What stands out in this site is a lysine on the target, a positive charge at the edge of a largely greasy strip of leucines, isoleucines and valines. The target is FlgN, a flagella synthesis protein from Eubacteriales, and the binder is an 85-residue minibinder. The structures and binding effects described here are all computed; nothing was measured at the bench. Each step tried its edits together on the best design so far, and they were kept only if the result was predicted to bind better.

Target sequence: MIDAVWTDNLIRVLELENKFYAQILEEAEKKTDIIVKGDVQALEETTIREQKIVKELEKLNSAREQIVVQIARKLGKKPAEVTASCLAEILPEDKAKKLLSVRDSLRETIEKLKARNDTNQKLLENAIEYINFSLNLYMQPAPQTTQYGRKGAEKQINGGSVLDIKY
Starting binder sequence: MSEKEKIIEEIKKIIKYFNGEQFKEELLDFLEKLKKADEGSDEYYDVINDFKEALIEPKKTLLKQLHFYGDIFNLKKLNKIIFIQ

Computed backbone of the complex, before any changes:
Amino acid sequence: MIDAVWTDNLIRVLELENKFYAQILEEAEKKTDIIVKGDVQALEETTIREQKIVKELEKLNSAREQIVVQIARKLGKKPAEVTASCLAEILPEDKAKKLLSVRDSLRETIEKLKARNDTNQKLLENAIEYINFSLNLYMQPAPQTTQYGRKGAEKQINGGSVLDIKY
Amino acid sequence: MSEKEKIIEEIKKIIKYFNGEQFKEELLDFLEKLKKADEGSDEYYDVINDFKEALIEPKKTLLKQLHFYGDIFNLKKLNKIIFIQ
């Protein structure tokens, strides 16, 4: 017999996770345009807000996992076997409906977040690639002249070959 | 198209990416200096190097963000929430 406090606490933690994952999704959606515009200051500000939310999510994720371990022990199951569907089969109807509703909402939010993060990551990789190309404009200079004793010795006088656009 | 012209076109793409009136104006100044410099001159290479140096901090910011996705928003972590599967 599972103590009702454990299942009530689990539903509450899931509701809080859902709230914070929705906030992260909102930030991720705003970040797409920020990345496209190259607004690096706004990008830093968004990241600071996201880091705070992630810290709260880490606490909630840990709390959920601990509750699942205790429920699994009581059921004589491994924690990985204890899913929302598993619990819904043994809970009172009103609690089972609430649990599955929160689970469905959380699942949907996480899938949207995964898709948006994949998009944002690709946009960042593209931006970094363009910047790396620019930073490597001198990668293939063909120095034809070396000047002894010249001031600014680290300065390259050669570099016509740097016009090779490809790094 | 000359090698100088190819570099100018690539720099234009990088400048177009950034949004920030003061920073963009700085980058456009590098582009104007490059257009005036004779290809192969000391001034030409100085301008290119100064442009590269101006991009170091913006690049660090983007790399920091990419690291954030690699460590904190790793898709594998999101896929491991077995309870909701």

That lysine is K31. In the starting model the binder's third helix does most of the work. Its L62 and L66 pack on the target's L124 and I128, Q65 hydrogen-bonds to T47, and Y69 hydrogen-bonds to K31. Helix 1 lies near the target's Y130 and S134, and helix 4 runs past K114 towards R107.

The first step combined E to L at position 10 (helix 1), P to I at position 58 (helix 3) and Q to L at position 85 (the C-terminal loop). In the presence of these edits, predicted binding to the target appears enhanced, and all three were carried forward. E10 had hardly met the target, while L10 packed on S134 and Y138. I58 packed on V40 and I131, where P58 had made only slight contact with V40. At 85 the backbone hydrogen bond to R107 stayed, a second formed to R103, and the leucine side chain packed on R103 and L106. The likely reason is added nonpolar contact, though the pose also shifted and the three shares can't be separated.

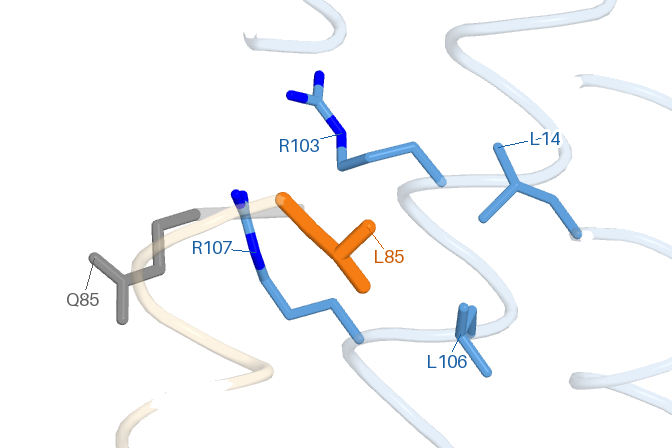
Close-up of Q to L at position 85, with the old side chain in gray, the new one in orange and the target's L14, R103, L106 and R107 in blue. Here and below, any dashes link polar atoms that lie close in one sampled model; the text follows the consensus of the predictions, so the two can differ.

Next came L to V at position 10, L to M at position 55 and L to V at position 62, the last two on helix 3. Checked in silico, the trio looks like a binder downgrade, so the best design so far stayed as it was. V10 packed on the target's L137 instead of S134 and Y138. M55 still packed on L135. V62 kept L124 and I128 but lost A127. Valine is smaller than leucine, which may have left positions 10 and 62 less well filled.

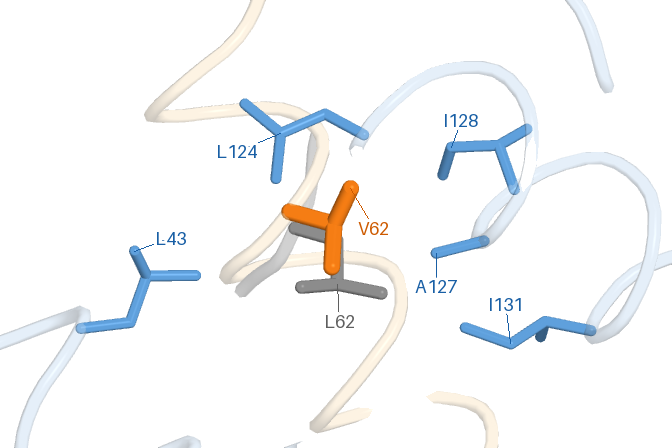
Close-up of L to V at position 62, with the target's L43, L124, A127, I128 and I131.

The following step changed three helix 3 residues: I to M at position 48, L to Q at position 62 and Q to R at position 65. If I had to sum up the predicted effect in a word, it would be worse, and by a large margin; none was kept. The model no longer placed the binder with any confidence, so there are no new contacts to read. Beforehand, I48 packed on the target's Y138, L62 on L124, A127 and I128, and Q65 on L43 and L124 with a hydrogen bond to T47. Putting a polar glutamine among the nonpolar neighbors of position 62 probably hurt, but the step doesn't isolate it.

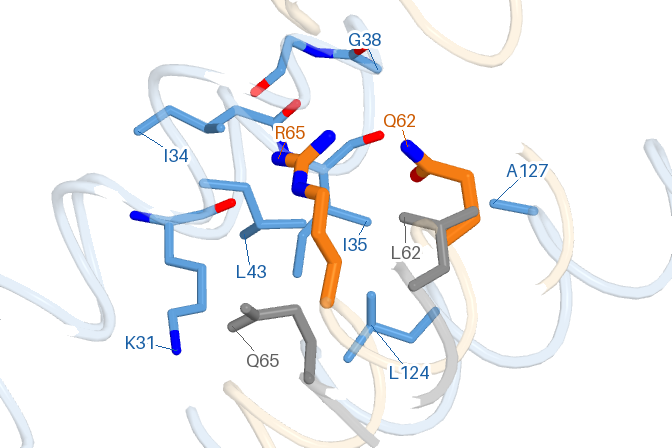
Close-up of Q to R at position 65 and L to Q at position 62, the variant laid onto the earlier design's pose, with the target's K31, I34, I35, G38, D39, L43, L124 and A127.

Then came I to R at position 7 (helix 1), with Y to H at position 69 and I to K at position 72 (both helix 3). For this variant, predicted affinity relative to the best design so far stays about level, and the edits were not adopted. I7 had packed on the target's Y138; R7 instead hydrogen-bonded to the backbone of Q140. H69 gave up packing on N120, Q121 and L124, kept N117, and hydrogen-bonded to N117 and K31. K72 still packed on V54 and added a salt bridge with E58. The new polar contacts may have offset the lost packing.

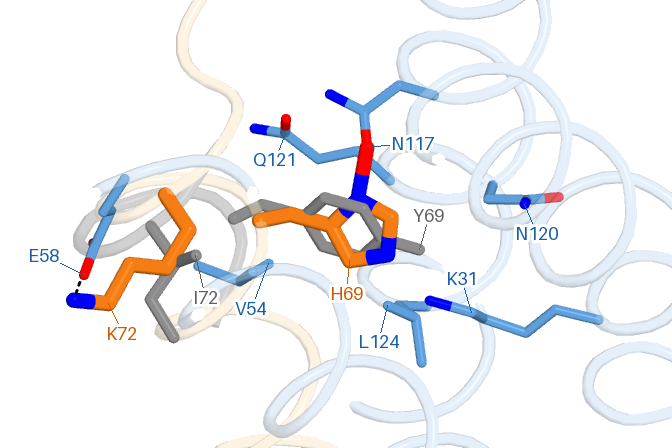
Close-up of Y to H at position 69 and I to K at position 72, with the target's K31, V54, E58, N117, N120, Q121 and L124.

The next edits were L to F at position 10, L to K at position 62 and I to A at position 82, on helices 1, 3 and 4. If they are made, the binder is predicted to bind the target much worse, and they were dropped. Again no trustworthy pose came out. What was at stake was L10 on the target's S134 and Y138, L62 on L124, A127 and I128, and I82 on I110. A charged lysine facing the nonpolar patch at 62 is a plausible culprit, though F10 and A82 were changed too.

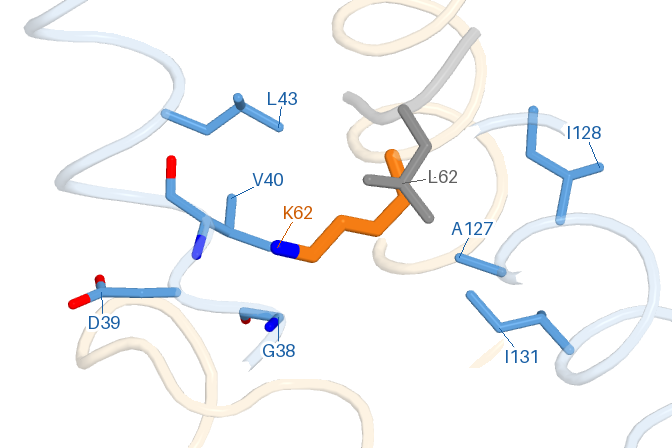
Close-up of L to K at position 62, the variant laid onto the earlier design's pose, with the target's G38, D39, V40, L43, A127, I128 and I131.

Another helix 3 step made L to M at position 55, T to L at position 61 and L to N at position 66. With these edits in place, predicted binding appears diminished, and the best design so far was unchanged. M55 packed on the target's I131 rather than L135, and L61 kept T61's contacts with V40 and E44. The clearest change was at 66, where leucine had packed on Q121, L124 and E125 and asparagine made only slight contact with them. Asparagine is smaller and more polar, which may explain the loss there.

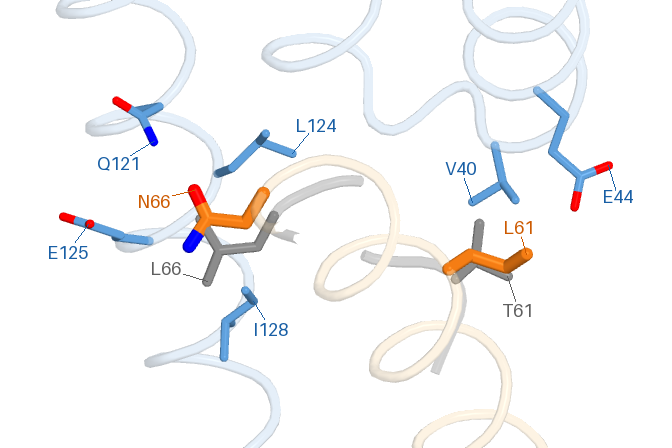
Close-up of L to N at position 66 and T to L at position 61, with the target's V40, E44, Q121, L124, E125 and I128.

The step after that put I to E at position 56 (helix 3) together with N to E at position 79 and I to T at position 84 (helix 4). Checked in silico, it looks like a wash, and the edits were left out. E56 still packed on the target's L135. E79 replaced asparagine's hydrogen bond to K114 with a salt bridge to the same lysine. Position 84 made only marginal contact either way, with T83 before and R64 after. The opposite charge suits K114, but it seems to have replaced one good contact with another.

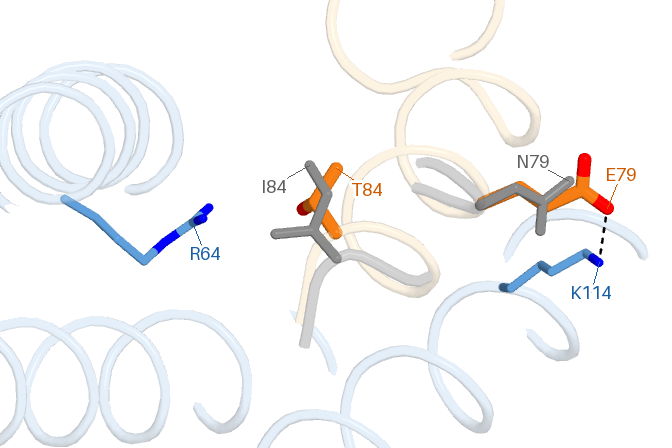
Close-up of I to T at position 84 and N to E at position 79, with the target's R64 and K114.

Next were F to L at position 18 (the loop after helix 1), K to T at position 52 and F to L at position 68 (both helix 3). In a word, the prediction is worse, so none went forward. F18 had packed on the target's G38 and I131; L18 only grazed K37 and G38. K52 had packed on L135, Y138 and M139, while T52 kept just a hydrogen bond to Y138. L68 held T47 but lost E50. All three replacements are smaller, and the shared loss of contact fits that.

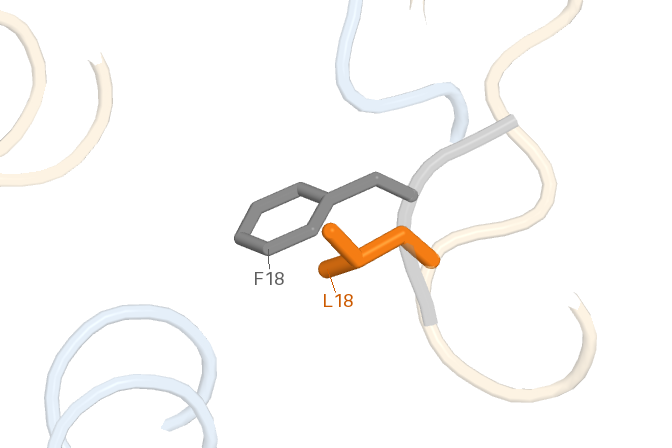
Close-up of F to L at position 18, the old binder laid onto the new pose, with no target residue close enough to be drawn.

Three conservative edits on helix 3 followed: L to M at position 55, I to V at position 58 and L to I at position 62. For this variant, predicted affinity falls relative to the best design so far, which was retained. M55 still packed on the target's L135, and V58 on V40 and I131. I62 kept L124 and I128 but lost A127, and nearby I56 lost L135. Other contacts were gained, including a hydrogen bond from Y69 to K31, so the contacts don't really account for the result.

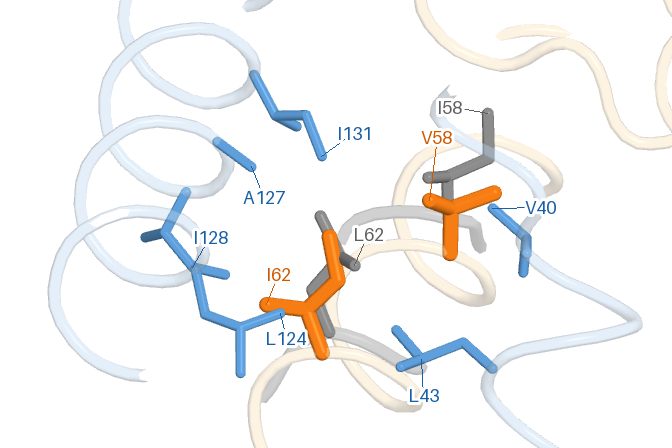
Close-up of L to I at position 62 and I to V at position 58, with the target's V40, L43, L124, A127, I128 and I131.

The next step took L to M at position 63 (helix 3), with I to S at position 82 and I to V at position 84 (helix 4). If these edits are made, the binder is predicted to bind about equally well; they were not carried forward. M63 still packed on the target's I128. S82 lost I110, and V84 made no lasting contact where I84 had made little. Losing the small nonpolar contact at 82 was apparently tolerable in this combination.

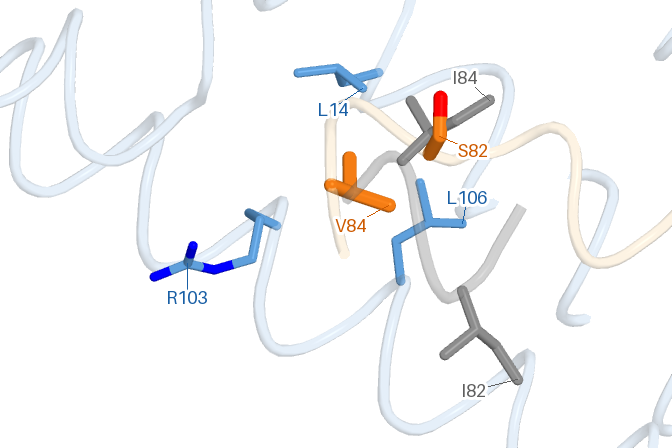
Close-up of I to V at position 84 and I to S at position 82, the old binder laid onto the new pose, with the target's L14, R103 and L106.

Then came E to D at position 39 (a loop), L to M at position 66 (helix 3) and L to I at position 75 (helix 4). With them, predicted binding appears essentially unaffected, and the best design so far stood. D39 lost the backbone hydrogen bond that E39 had made to the target's R150, and I75 lost its packing on K114. M66 kept L124 and E125 but not Q121. Methionine, like leucine, is sizeable and nonpolar, which may be why the change at 66 was tolerated.

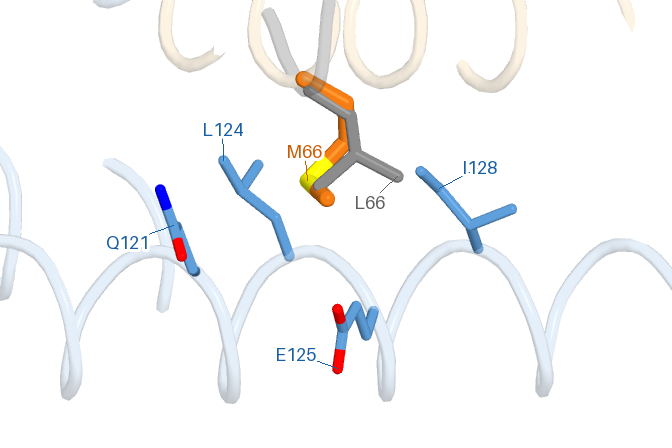
Close-up of L to M at position 66, with the target's Q121, L124, E125 and I128.

The following edits were F to V at position 18, F to Y at position 73 (helix 3) and L to M at position 85. Checked in silico, they look like a binder downgrade, and they were set aside. V18 lost the target's G38 and I131 altogether. Y73 stayed on I24 and V54, exchanging L113 for E50 and N117. M85 kept its backbone hydrogen bond to R107 but lost the one to R103 and the packing on R103 and L106. Valine is much smaller than phenylalanine, a likely part of the trouble, though the pose moved as well.

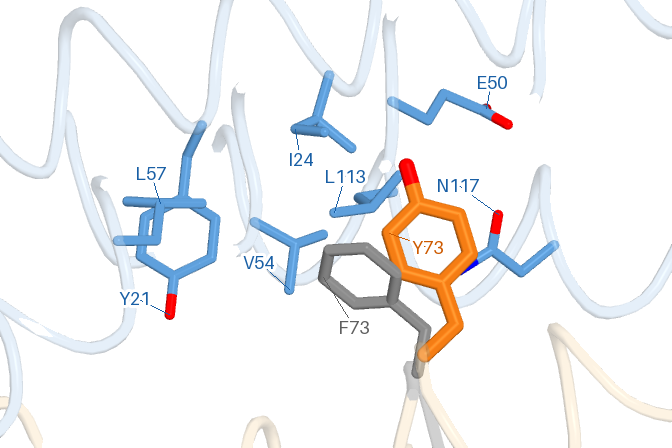
Close-up of F to Y at position 73, with the target's Y21, I24, E50, V54, L57, L113 and N117.

Next came I to V at position 14 (helix 1), with I to A at position 48 and K to S at position 59 (helix 3). Summed up in a word, the prediction is worse, and by a wide margin; the edits were rejected. V14 made the same slight contact with the target's Y130 as before. A48 lost Y138, and S59 lost its packing on I128, I131 and N132 along with a hydrogen bond to N132. Alanine and serine are short, which probably cost contact at both sites, and the pose shifted.

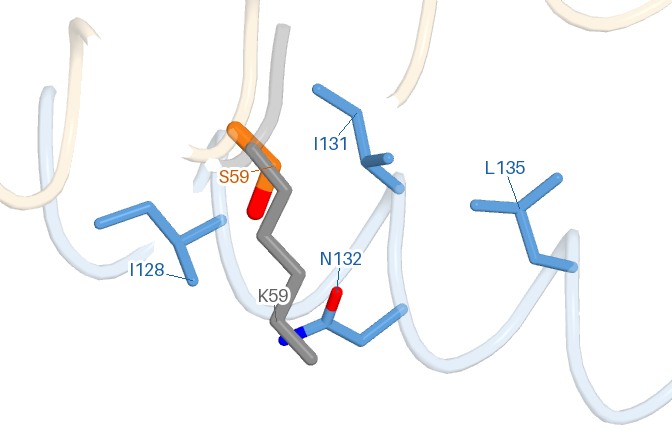
Close-up of K to S at position 59, with the target's I128, I131, N132 and L135.

The step that followed joined N to I at position 19 (the loop after helix 1), I to V at position 72 and L to G at position 85. Predicted affinity falls relative to the best design so far, which stayed in place. I19 lost the backbone-to-backbone hydrogen bond with the target's K37, and V72 barely reached V54. G85 kept the backbone hydrogen bond to R107 but not the packing on R103 and L106. Glycine has no side chain to pack, which accounts for that last loss, if not for the whole result.

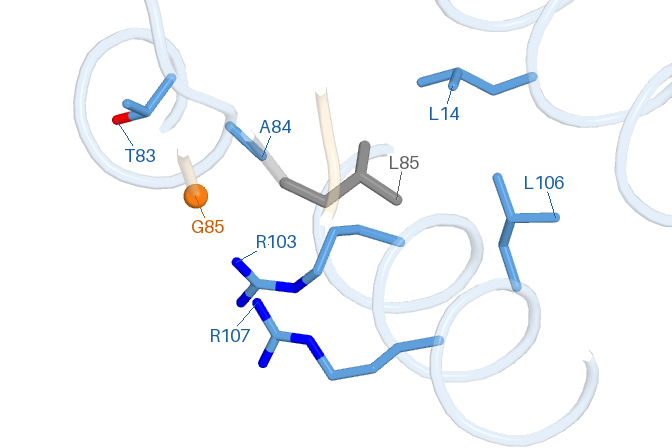
Close-up of L to G at position 85, with the target's L14, T83, A84, R103, L106 and R107.

After that came Y to T at position 45, L to F at position 66 (both helix 3) and L to S at position 78 (helix 4). If these edits are made, the binder is predicted to bind the target worse, so they were not kept. Position 45 had no steady contact before or after. F66 kept the target's Q121, L124 and E125 and added I128. S78, however, lost both I110 and K114. Serine is small and polar, a reasonable explanation for the loss at 78, but the pose also shifted.

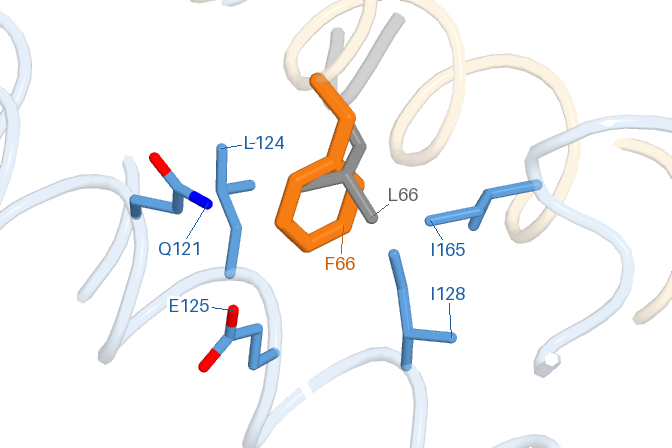
Close-up of L to F at position 66, with the target's Q121, L124, E125, I128 and I165.

Then K to S at position 13 (helix 1), F to E at position 23 (the short helix 2) and L to F at position 85 were tried together. In their presence, predicted binding appears enhanced, and all three joined the best design so far. S13 hydrogen-bonded to the target's Y130, which K13 had only approached. F23 had touched nothing; E23 packed on V40 and hydrogen-bonded to its backbone, despite sitting near the like-charged D39. F85 kept the backbone hydrogen bond to R107 but lost the packing on R103 and L106. The new polar contacts at 13 and 23 may have outweighed that, though the pose shifted too.

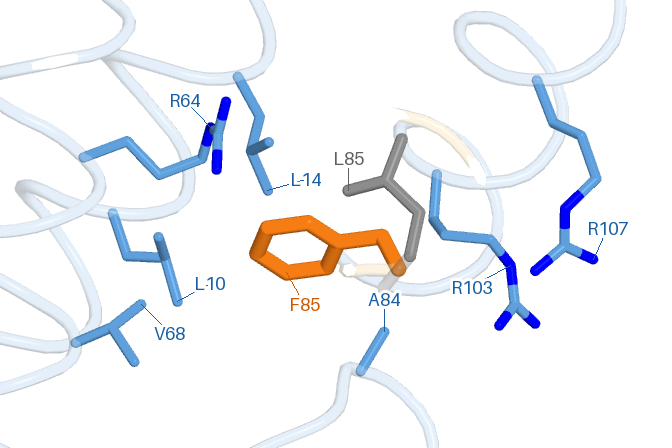
Close-up of L to F at position 85, with the target's L10, L14, R64, V68, A84, R103 and R107.

The next step made Q to K at position 22 (helix 2), with Q to D at position 65 and Y to S at position 69 (helix 3). Checked in silico, it looks like a binder upgrade, and the edits were carried forward. K22 packed on the target's Q41, which Q22 had hardly met. D65 formed a salt bridge with K31 and kept the hydrogen bond to T47, although it also sat near the like-charged E50. S69 kept the hydrogen bond to K31 but gave up tyrosine's packing on N117, N120, Q121 and L124. Pairing a negative charge with K31 is the likeliest gain, though it was not tested alone.

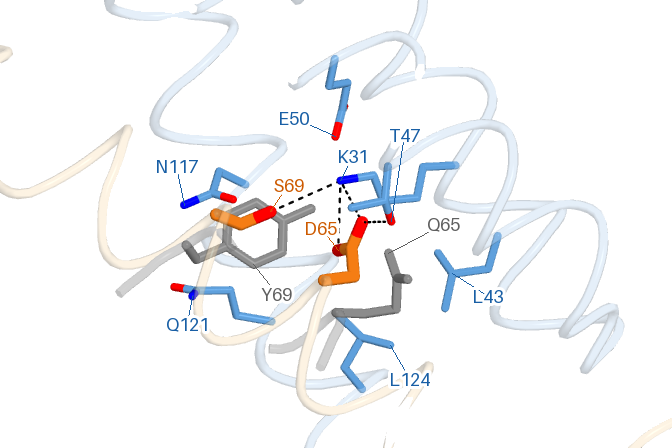
Close-up of Q to D at position 65 and Y to S at position 69, with the target's K31, L43, T47, E50, N117, Q121 and L124.

Another step took I to L at position 81 and I to F at position 84 (both helix 4), with F to L at position 85. In a word, the prediction is neutral, and the edits were not adopted. L81 kept the target's Y21, R64 and I110 and added E17 and L106. F84 packed on a broad nonpolar patch including L10, L14, V68 and L87, where I84 had no steady contact. L85 regained R103 and L106. The extra contacts came with no predicted gain, and the contacts alone don't explain why.

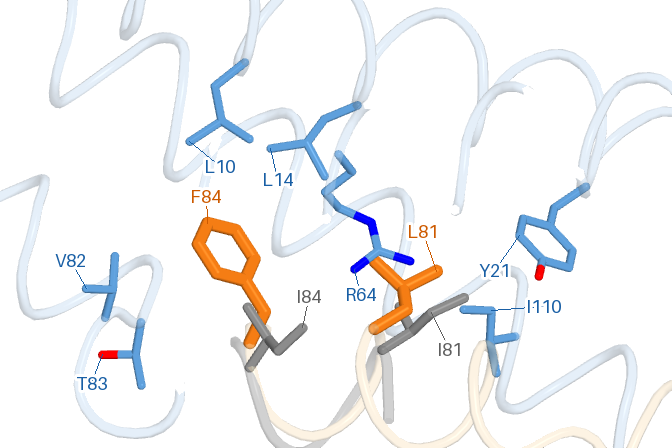
Close-up of I to F at position 84 and I to L at position 81, with the target's L10, L14, Y21, R64, V82, T83 and I110.

The overall best is therefore the design that came out of the step with K22, D65 and S69. It also carries L10, S13, E23, I58 and F85, and it is predicted to bind far better than the start.

Final binder sequence: MSEKEKIIELIKSIIKYFNGEKEKEELLDFLEKLKKADEGSDEYYDVINDFKEALIEIKKTLLKDLHFSGDIFNLKKLNKIIFIF

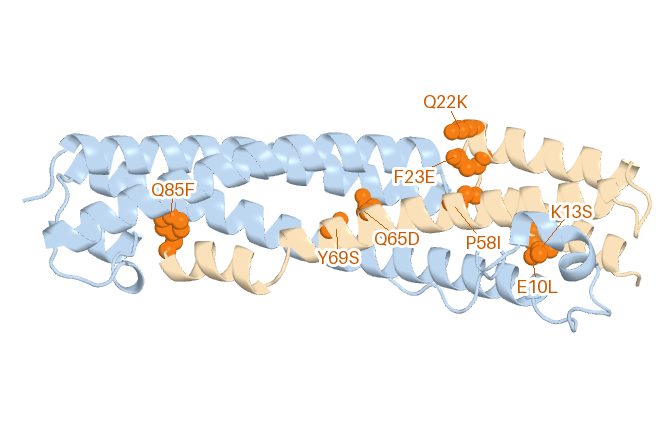
The whole final complex, with the target in pale blue, the binder in pale orange and the side chains that differ from the start as orange spheres.

What this target wants, as far as the predictions go, is a well-filled nonpolar helix 3 with polar groups placed at its margins. Position 62 is the firmest case. It faces L124, A127 and I128, and the predictions favor leucine: valine and isoleucine came in weaker combinations, and glutamine and lysine in ones whose pose was lost. Position 66, beside L124 and E125, favors leucine, with methionine tolerated and asparagine best avoided. At 48, near Y138, isoleucine is the safer choice, and at 59 a lysine that reaches I131 and N132 is preferable to serine. Phenylalanine looks worth keeping at 18 and 68, since smaller residues lost contact there. All these edits came in groups, so each preference is provisional.

Around the margins, charge and hydrogen bonding matter more. An aspartate at 65 suits K31, whereas arginine there came in a combination that lost its pose. Position 69 can be tyrosine, histidine or serine, provided the neighbors compensate. Serine at 13 and glutamate at 23 offer hydrogen bonds to Y130 and to the backbone of V40. On helix 4, leucine at 78 is worth holding over I110 and K114, while 84 appears indifferent to what it carries. At 85, leucine and phenylalanine both appeared in favored designs, while glycine and methionine came only in weaker ones. Above all, the predictions advise against putting polar or charged side chains into the greasy center, or trimming the large residues that fill it.